Student: The target is a DUF4274 domain-containing protein from Alphaproteobacteria: MDTAGTMELEPDYRRLKAAWELGYRNREDALHLLFLAWMHWADPPFVTGMTDDPDAENLWLAIFSYFDGEDSADAEFLHVAGLMACIFPWGLGDEVEWASRATRMKERSLDLKPDGFSPEDFLGRSDYGDYFAHQARVSAAQ

The starting antibody Fv, numbered sequentially along each chain: VH: EVKLEESGGGLVQPGGSMKLSCAASGFTSSGHFMDWVRQSPEKGLEWVAEISSKLRNYATNYAESVKGRFTISRDDSRSVVYLQMNNLKPEDTGIYYCTGRRLAYWGQGTTLTVSS VL: DIVLTQSPASLAVSLGQRATISCRASESISIEGYTGLNWFQQKAGQPPKFLIYAASNLVSGVPARFSGSGSGTDFSLIIHPVEEDDTAVYFCQQRYRSRITFGGGTKLEIK

Folding the sequences together gives this model.
């Protein structure tokens, strides 16, 4: 993610993580927290500006389970979780297993939403939206 | 301030063994992959080994050139990473760097010389 | 393993001019819009230092005269304008799936 002002991600992460730990479960916040947890372990801190959080991998997996993982009926969740797992499968566990799960999540997402996702689906949704709008734009150009 | 300090390098004969240590501070090293990268004039920078976090059951991976001879391990209670190197060859000569957080952090390196 | 081939191996550039360093991957290292090609700077007697992340993202504290570009297999590091402090060896590095590899390095000298 190209965010030179990276310290902005950390306040949102702390706020959303604290709410999650208190038991709040809002779908949009959970998607944003999933992305922010991924940013903690996927990208180096000098890129993201985020502080070190050794629990971020467990948090990602907890949110993944909250959405029912790869059996989810949420096409957007499957799309974004599948992308995160596809890019860094070795960061989630066994690389071969997670790369395969990412493929299945992408396929299931398209089964649920055959037109897929466009940049417009992510507009106005903070850093989460910016990242996945960009990803959708780049993927369409391929 | 993040700090990685390698130790244990030196002169060793071919076929010998050596154990490197890396003391980590200034970040929570136990939550991250830790790697060894070596450097020589002939081969440049070469990734050697990685060890994952406790959450990933400390899974390890090795460059083909060292597989079966080198063992990476960690002691999270002491924030130390080790590289046990057996059956050393002249081509293992180089500066060995401890790295953390996906190569974001580097130590100053410790020199290994394998020579008769 | 993915082989990274850097060119040139060495270059000399006048102060204030442009330095261009190329890195070519033996196969595409872009996946789902993410490109795992990084650049490192290594000054004499020091360990490598992270310079550019994911092809084009400058690490915090790196001057704006550094830039990176490319996708797929062809990547460039550009330094413009070149300053005396830029004398170093520059390495590209990738981790597409599991194994990290580095380019052979490019030595930049200031005339």
């Amino acid at each position: 993610m190209d965010t030179a002002g990276t310290m902005e991600l950390e306040p949102d992460y702390r706020r959303l993580k604290a709410a999650w730990e208190l038991g709040y479960r809002n779908r949009e916040d959970a998607l944003h927290l999933l992305f922010l947890a991924w940013m903690h372990w996927a990208d180096p801190p000098f890129v993201t500006g985020m502080t070190d959080d050794p629990d971020a991998e467990n948090l990602w997996l907890a949110i993944f389970s909250y959405f029912d993982g790869e059996d989810s009926a949420d096409a957007e969740f499957l799309h974004v979780a599948g992308l995160m797992a596809c890019i860094f499968p070795w960061g989630l566990g066994d690389e071969v297993e997670w790369a395969s799960r990412a493929t299945r999540m992408k396929e299931r997402s398209l089964d649920l939403k055959p037109d897929g996702f466009s940049p417009e689906d992510f507009l106005g949704r903070s850093d989460y939206g910016d990242y996945f709008a960009h990803q959708a734009r780049v993927s369409a150009a391929q | 301030e993040v700090k990685l300090e390698e130790s244990g390098g030196g002169l060793v004969q071919p076929g010998g063994s050596m154990k490197l240590s890396c003391a980590a501070s200034g970040f929570t090293s136990s939550g991250h992959f830790m790697d060894w990268v070596r450097q020589s004039p002939e081969k440049g920078l070469e990734w050697v080994a990685e060890i994952s976090s406790k959450l990933r059951n400390y899974a390890t991976n090795y460059a083909e050139s060292v597989k079966g001879r080198f063992t990476i391990s960690r002691d999270d209670s002491r924030s130390v990473v080790y590289l046990q190197m057996n059956n050393l060859k002249p081509e293992d000569t180089g500066i060995y760097y401890c790295t953390g957080r996906r190569l974001a952090y580097w130590g100053q390196g410790t020199t290994l010389t394998v020579s008769s | 393993d993915i082989v990274l081939t850097q060119s040139p191996a060495s270059l000399a550039v006048s102060l204030g001019q442009r330095a261009t360093i190329s890195c070519r991957a033996s196969e595409s290292i872009s996946i789902e819009g993410y490109t795992g090609l990084n650049w490192f700077q290594q000054k004499a007697g020091q360990p490598p230092k992270f310079l550019i992340y994911a092809a084009s993202n400058l690490v915090s504290g790196v001057p704006a005269r550094f830039s990176g570009s490319g996708s797929g297999t062809d990547f460039s590091l550009i330094i413009h304008p070149v300053e005396e402090d830029d004398t170093a060896v520059y390495f590209c590095q990738q981790r597409y799936r599991s194994r990290i590899t580095f380019g052979g390095g490019t030595k930049l000298e200031i005339k």

Tutor: All structures and binding outcomes here are computed, not measured.

Student: Take heavy F33G/L55S with light Y34L/R97Y. Heavy Phe33 touches target Trp90, heavy Leu55 target Asn58, and light Tyr34 target Ile87 and Phe88.

Tutor: This mutant is predicted to bind much worse than the start, our baseline. No reliable pose emerges; stripping aromatic surface may contribute.

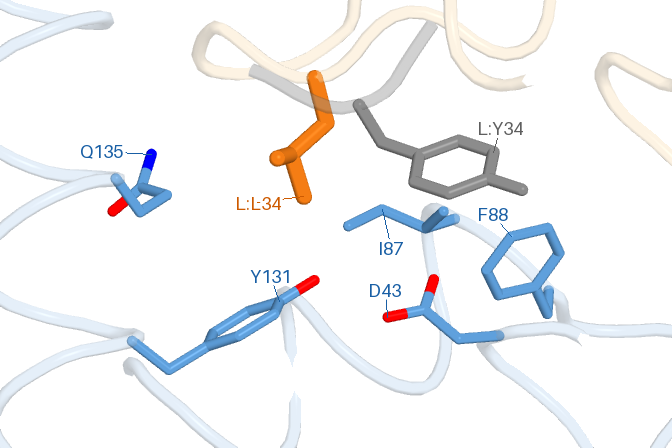
Light Y34L near target Ile87 and Phe88, with the old side chain gray, the new orange and the target blue. These views use one predicted model apiece and draw its polar contacts as dashes; the discussion ignores those that don't recur across predictions.

Student: And heavy A104L with light E32K/S60L? Heavy Ala104 meets target Phe46, and light Glu32 forms a salt bridge with target Lys106.

Tutor: The predicted effect is strongly negative. The pose is uncertain, but lysine facing target Lys106 would plausibly be repelled.

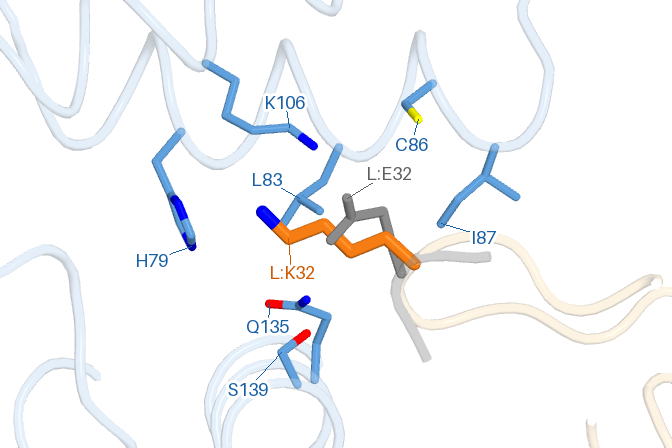
Light E32K, overlaid on the baseline pose, near target Leu83 and Lys106.

Student: What about heavy S53N/L55F/Y105R with light G33R? Only heavy Leu55 has substantial contact, with target Asn58.

Tutor: It is predicted to bind much worse. Every replacement adds bulk, but without a trustworthy pose, crowding is a guess.

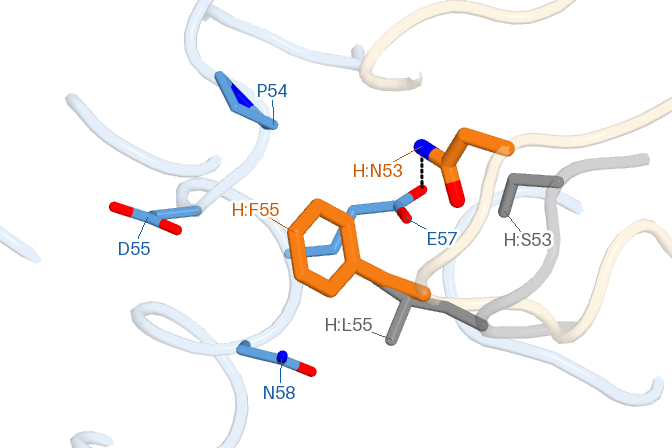
Heavy L55F/S53N near target Glu57 and Asn58.

Student: Next is heavy F33E/A104Y/Y105A with light I31R. Light Ile31 rests against target Cys86 and Ile87.

Tutor: The predicted effect is negative. Heavy Tyr104 reaches target Pro45, but heavy Glu33 loses target Trp90 and light Arg31 loses target Ile87. Charges probably suit those nonpolar surfaces poorly.

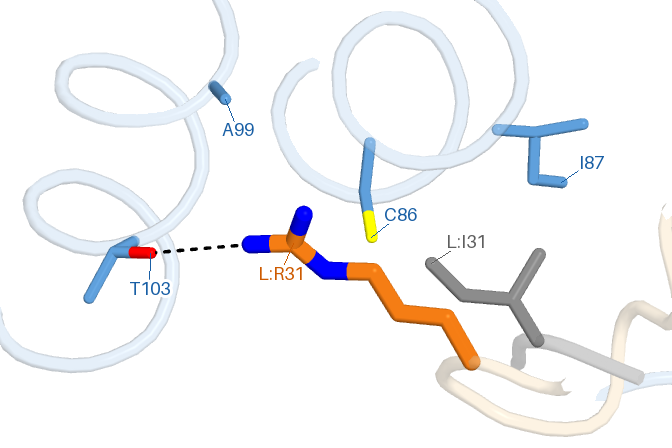
Light I31R near target Cys86 and Ile87.

Student: How does heavy G31A/R56Q/R102Q fare? Heavy Arg56 pairs with target Glu57, and heavy Arg102 lies against target Trp90.

Tutor: It is predicted to bind worse. Both glutamines hydrogen-bond to target backbone, heavy Gln56 at Leu92 and Gly93, heavy Gln102 at Trp41. The salt bridge goes, but no single replacement can be blamed.

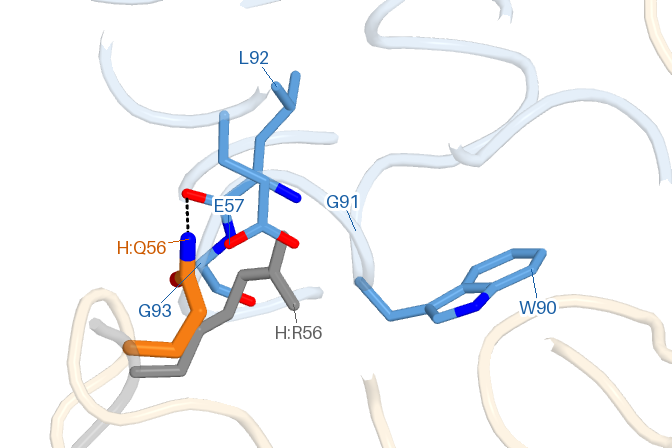
Heavy R56Q near target Glu57, Leu92 and Gly93.

Student: And heavy L55V/R56Q with light Y53V? Besides the heavy contacts at target Glu57 and Asn58, this involves light Tyr53, which hydrogen-bonds to target Ala42 and Asp43.

Tutor: The predicted effect is positive, making this the baseline. Heavy Val55 touches target Glu57 and Asn58, while heavy Gln56 and Ser53 hydrogen-bond to that glutamate. Light Val53 keeps only nonpolar contacts. The heavy loop may fit more closely, though R56Q also appeared in a losing mutant.

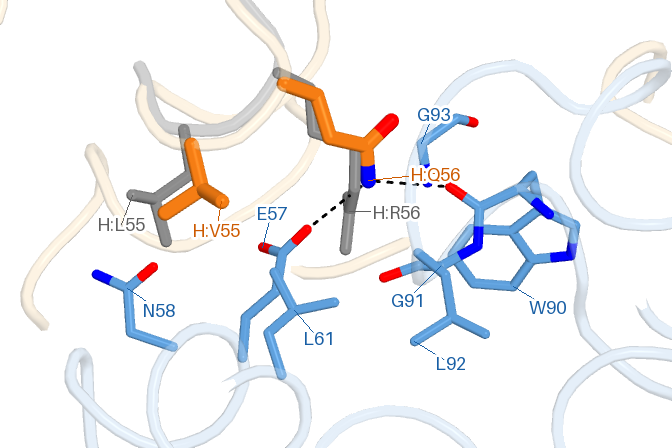
Heavy R56Q/L55V near target Glu57, Asn58 and Gly91.

Student: What of heavy F33P/S53A/R101N with light E32S? The old residues contact target Trp90, Glu57, Asp52 and Lys106, respectively.

Tutor: This one is predicted to bind much worse, with no dependable pose. Removing salt bridges on both chains may be too costly.

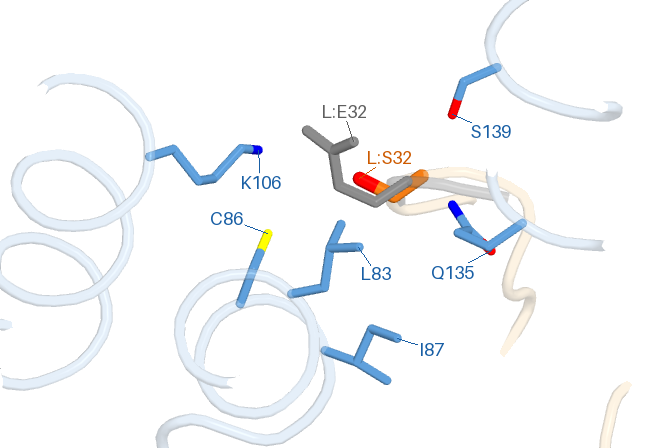
Light E32S near target Lys106 and Gln135.

Student: Consider heavy H32Y with light Y34N/G36L/V53Y. Heavy His32 bonds to target Asp52, light Tyr34 covers target Ile87 and Phe88, and light Gly36 has no steady partner.

Tutor: It is predicted to bind better and becomes the baseline. Heavy Tyr32 reaches target Trp41, light Leu36 takes over target Phe88, and restored light Tyr53 bonds to target Asp43. Burying more aromatic surface probably helps.

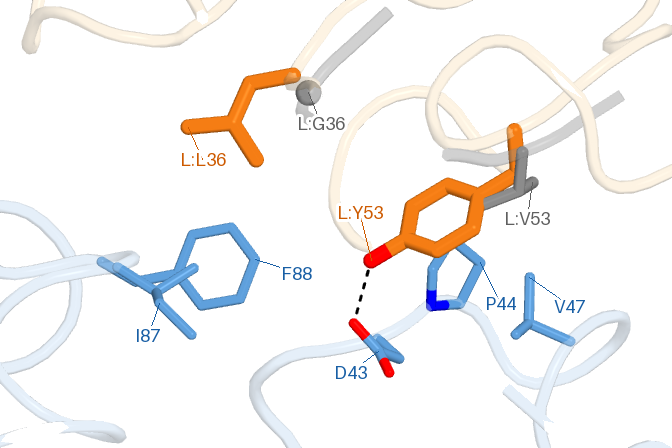
Light V53Y/G36L near target Asp43, Val47 and Phe88.

Student: Now heavy F33M/V55I/R101H/R102Q. Heavy Arg101 grips target Asp52 and the backbone of His40 and Asp43; heavy Phe33 and Arg102 touch target Trp90.

Tutor: Here the predicted effect is negative. Heavy His101 loses those polar bonds, heavy Met33 only grazes target Trp90, and heavy Gln102 lacks contact with target Phe88. The losses may add up.

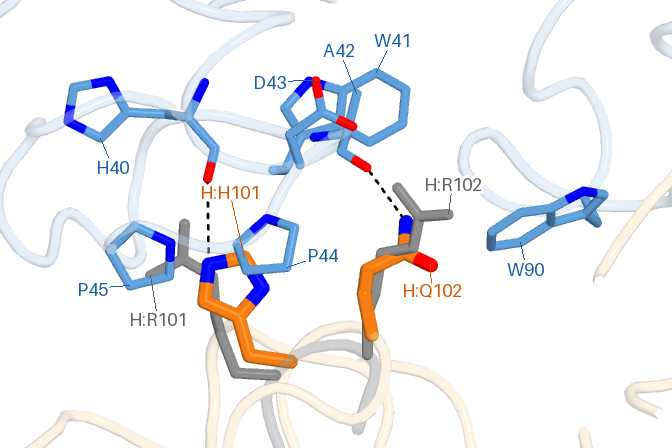
Heavy R101H/R102Q near target His40, Asp43 and Trp90.

Student: And heavy Y32M/A104Y with light Y53D/R97S? Heavy Tyr32 touches target Trp41, and light Tyr53 bonds to target Asp43.

Tutor: The mutant is predicted to bind much worse. Heavy Met32 loses target Trp41, and light Asp53 sits beside target Asp43, where like charges probably repel.

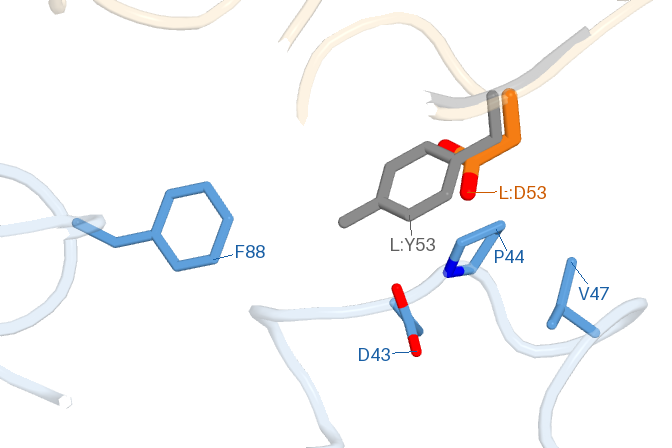
Light Y53D near target Asp43 and Pro44.

Student: What about heavy S30I/V55K/Q56S with light I31V? Heavy Val55 and Gln56 both meet target Glu57, and light Ile31 meets target Cys86 and Ile87.

Tutor: The predicted effect is strongly negative. Heavy Lys55 shifts toward target Leu61, but heavy Ser56 still bonds to target Glu57 and light Val31 keeps its partners. The contacts don't explain so large a drop.

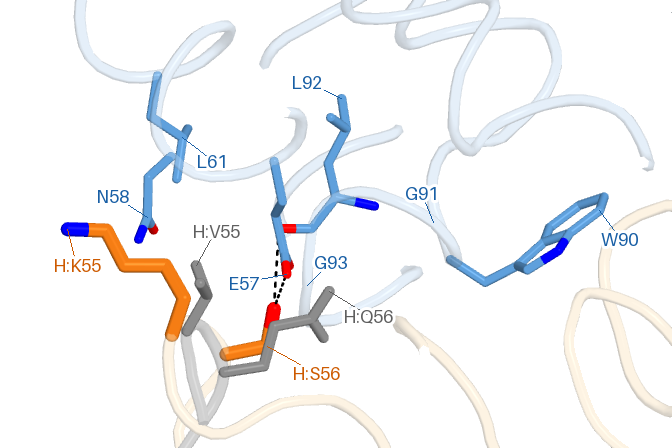
Heavy Q56S/V55K near target Glu57, Asn58 and Leu61.

Student: Next, heavy F33R/S52K/R102Q with light Y96A. Heavy Phe33 and Arg102 lie against target Trp90, while heavy Ser52 has no steady contact.

Tutor: It is predicted to bind better, and all these replacements enter the baseline. Heavy Lys52 bonds to the backbone of target Trp90, and heavy Gln102 to that of target Trp41 and Ala42. These bonds may offset lost packing around the tryptophan, though R102Q also featured in losing mutants.

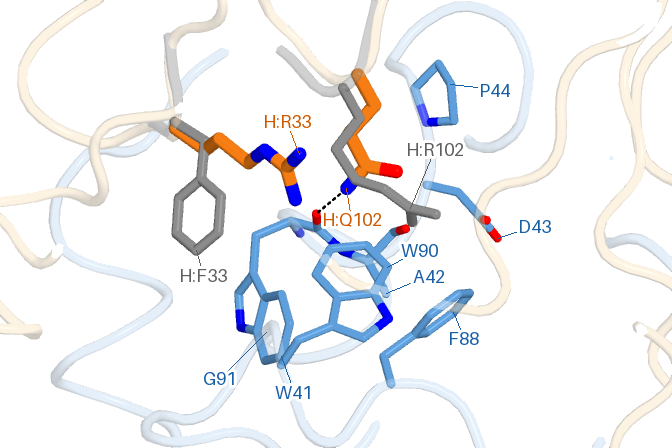
Heavy R102Q/F33R near target Trp41, Ala42 and Trp90.

Student: How about heavy V55N with light E32M/R95W? Light Glu32 pairs with target Lys106, and light Arg95 with target Asp43.

Tutor: That is predicted to bind worse. Heavy Asn55 bonds to target Asn58 and light Trp95 touches target Trp90, apparently too little to repay the lost salt bridges.

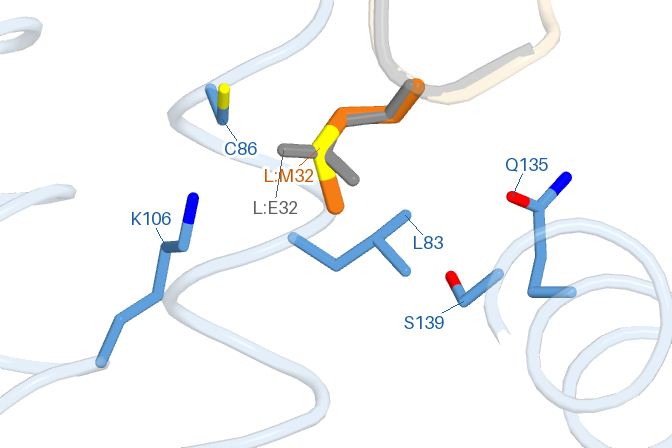
Light E32M near target Cys86 and Lys106.

Student: And light R95S/A96T/R97Y? Light Arg95 holds target Ala42, Asp43 and Phe88; the others merely brush target Trp90 and Glu95.

Tutor: The predicted effect is negative. Light Thr96 gains a hydrogen bond with target Trp90, but light Ser95 loses the arginine's partners, the likeliest cause.

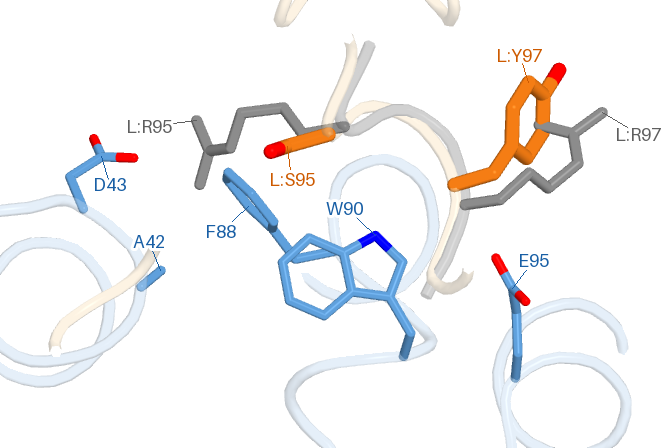
Light R95S/R97Y near target Asp43, Phe88 and Trp90.

Student: Then heavy T28S/V55T/R101H? Heavy Thr28 and Arg101 engage target Asp52, and heavy Val55 touches target Asn58.

Tutor: It is predicted to bind about the same, so the baseline stays. Heavy His101 rests against target Pro44 and Pro45, and heavy Thr55 bonds to target Asn58. These gains may balance the lost salt bridge.

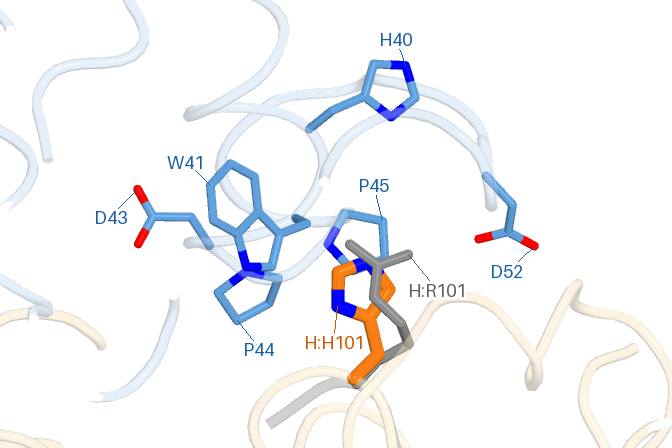
Heavy R101H near target Pro44, Pro45 and Asp52.

Student: What of heavy F27R/R101T with light Y53M/R97W? Heavy Arg101 pairs with target Asp52, and light Tyr53 now touches target Phe46 and Val47.

Tutor: The predicted effect is strongly negative. Heavy Thr101 keeps only target Pro45, and light Met53 loses target Phe46. Threonine may fill the site less well than arginine or histidine.

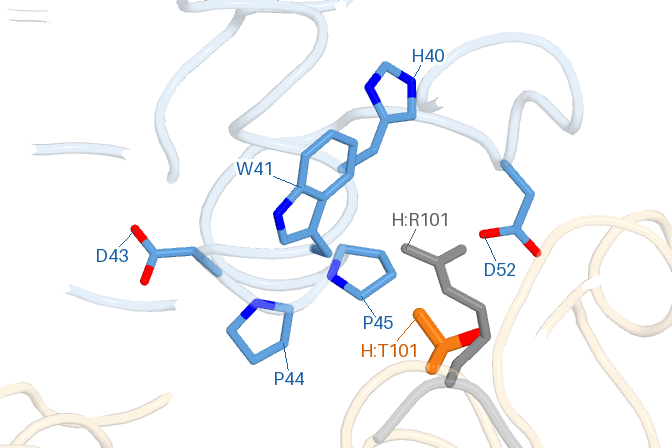
Heavy R101T near target His40, Pro45 and Asp52.

Student: And heavy T28N with light Y53R/N57Y? Heavy Thr28 bonds through its backbone to target Asp52, and light Tyr53 meets target Phe46.

Tutor: It is predicted to bind worse. Light Arg53 gains a salt bridge with target Asp43, but both contacts you name disappear, perhaps outweighing it.

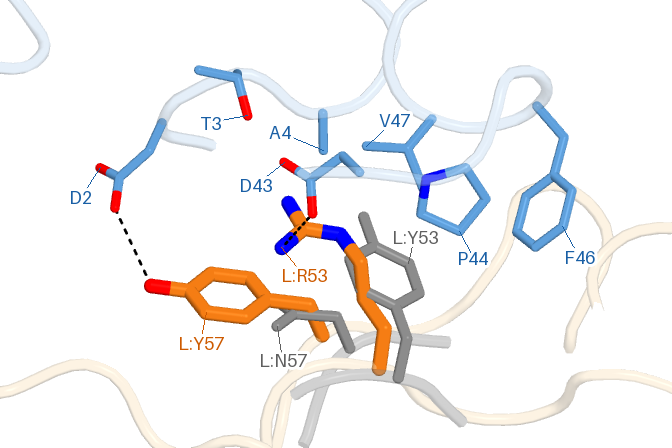
Light Y53R/N57Y near target Asp43, Phe46 and Val47.

Student: Which design is best overall?

Tutor: The one with heavy H32Y/F33R/S52K/L55V/R56Q/R102Q and light Y34N/G36L/Y96A, predicted to bind much better than the start: VH: EVKLEESGGGLVQPGGSMKLSCAASGFTSSGYRMDWVRQSPEKGLEWVAEIKSKVQNYATNYAESVKGRFTISRDDSRSVVYLQMNNLKPEDTGIYYCTGRQLAYWGQGTTLTVSS VL: DIVLTQSPASLAVSLGQRATISCRASESISIEGNTLLNWFQQKAGQPPKFLIYAASNLVSGVPARFSGSGSGTDFSLIIHPVEEDDTAVYFCQQRARSRITFGGGTKLEIK

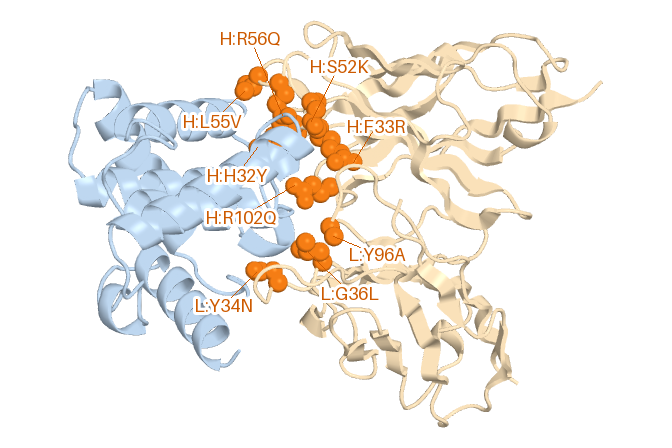
The final complex, target pale blue and binder pale orange, with changed side chains as orange spheres.

Student: What does this target want?

Tutor: With no replacement tested alone, the lessons are inferences. The predictions favor light Glu32 opposite target Lys106, light Arg95 opposite target Asp43, and heavy Arg101 by target Asp52, where histidine can be tolerated.

They favor aromatic or aliphatic cover from heavy Tyr32 on target Trp41, light Ile31 and Leu36 on target Ile87 and Phe88, and light Phe50 and Tyr53 around target Phe46. Heavy Ser53 and Gln56 supply hydrogen bonds to target Glu57, with compact heavy Val55 alongside, while heavy Lys52 and Gln102 engage target backbone.

They disfavor charge at light position 53, replacing light Glu32 or Arg95, and bulk at heavy Ala104.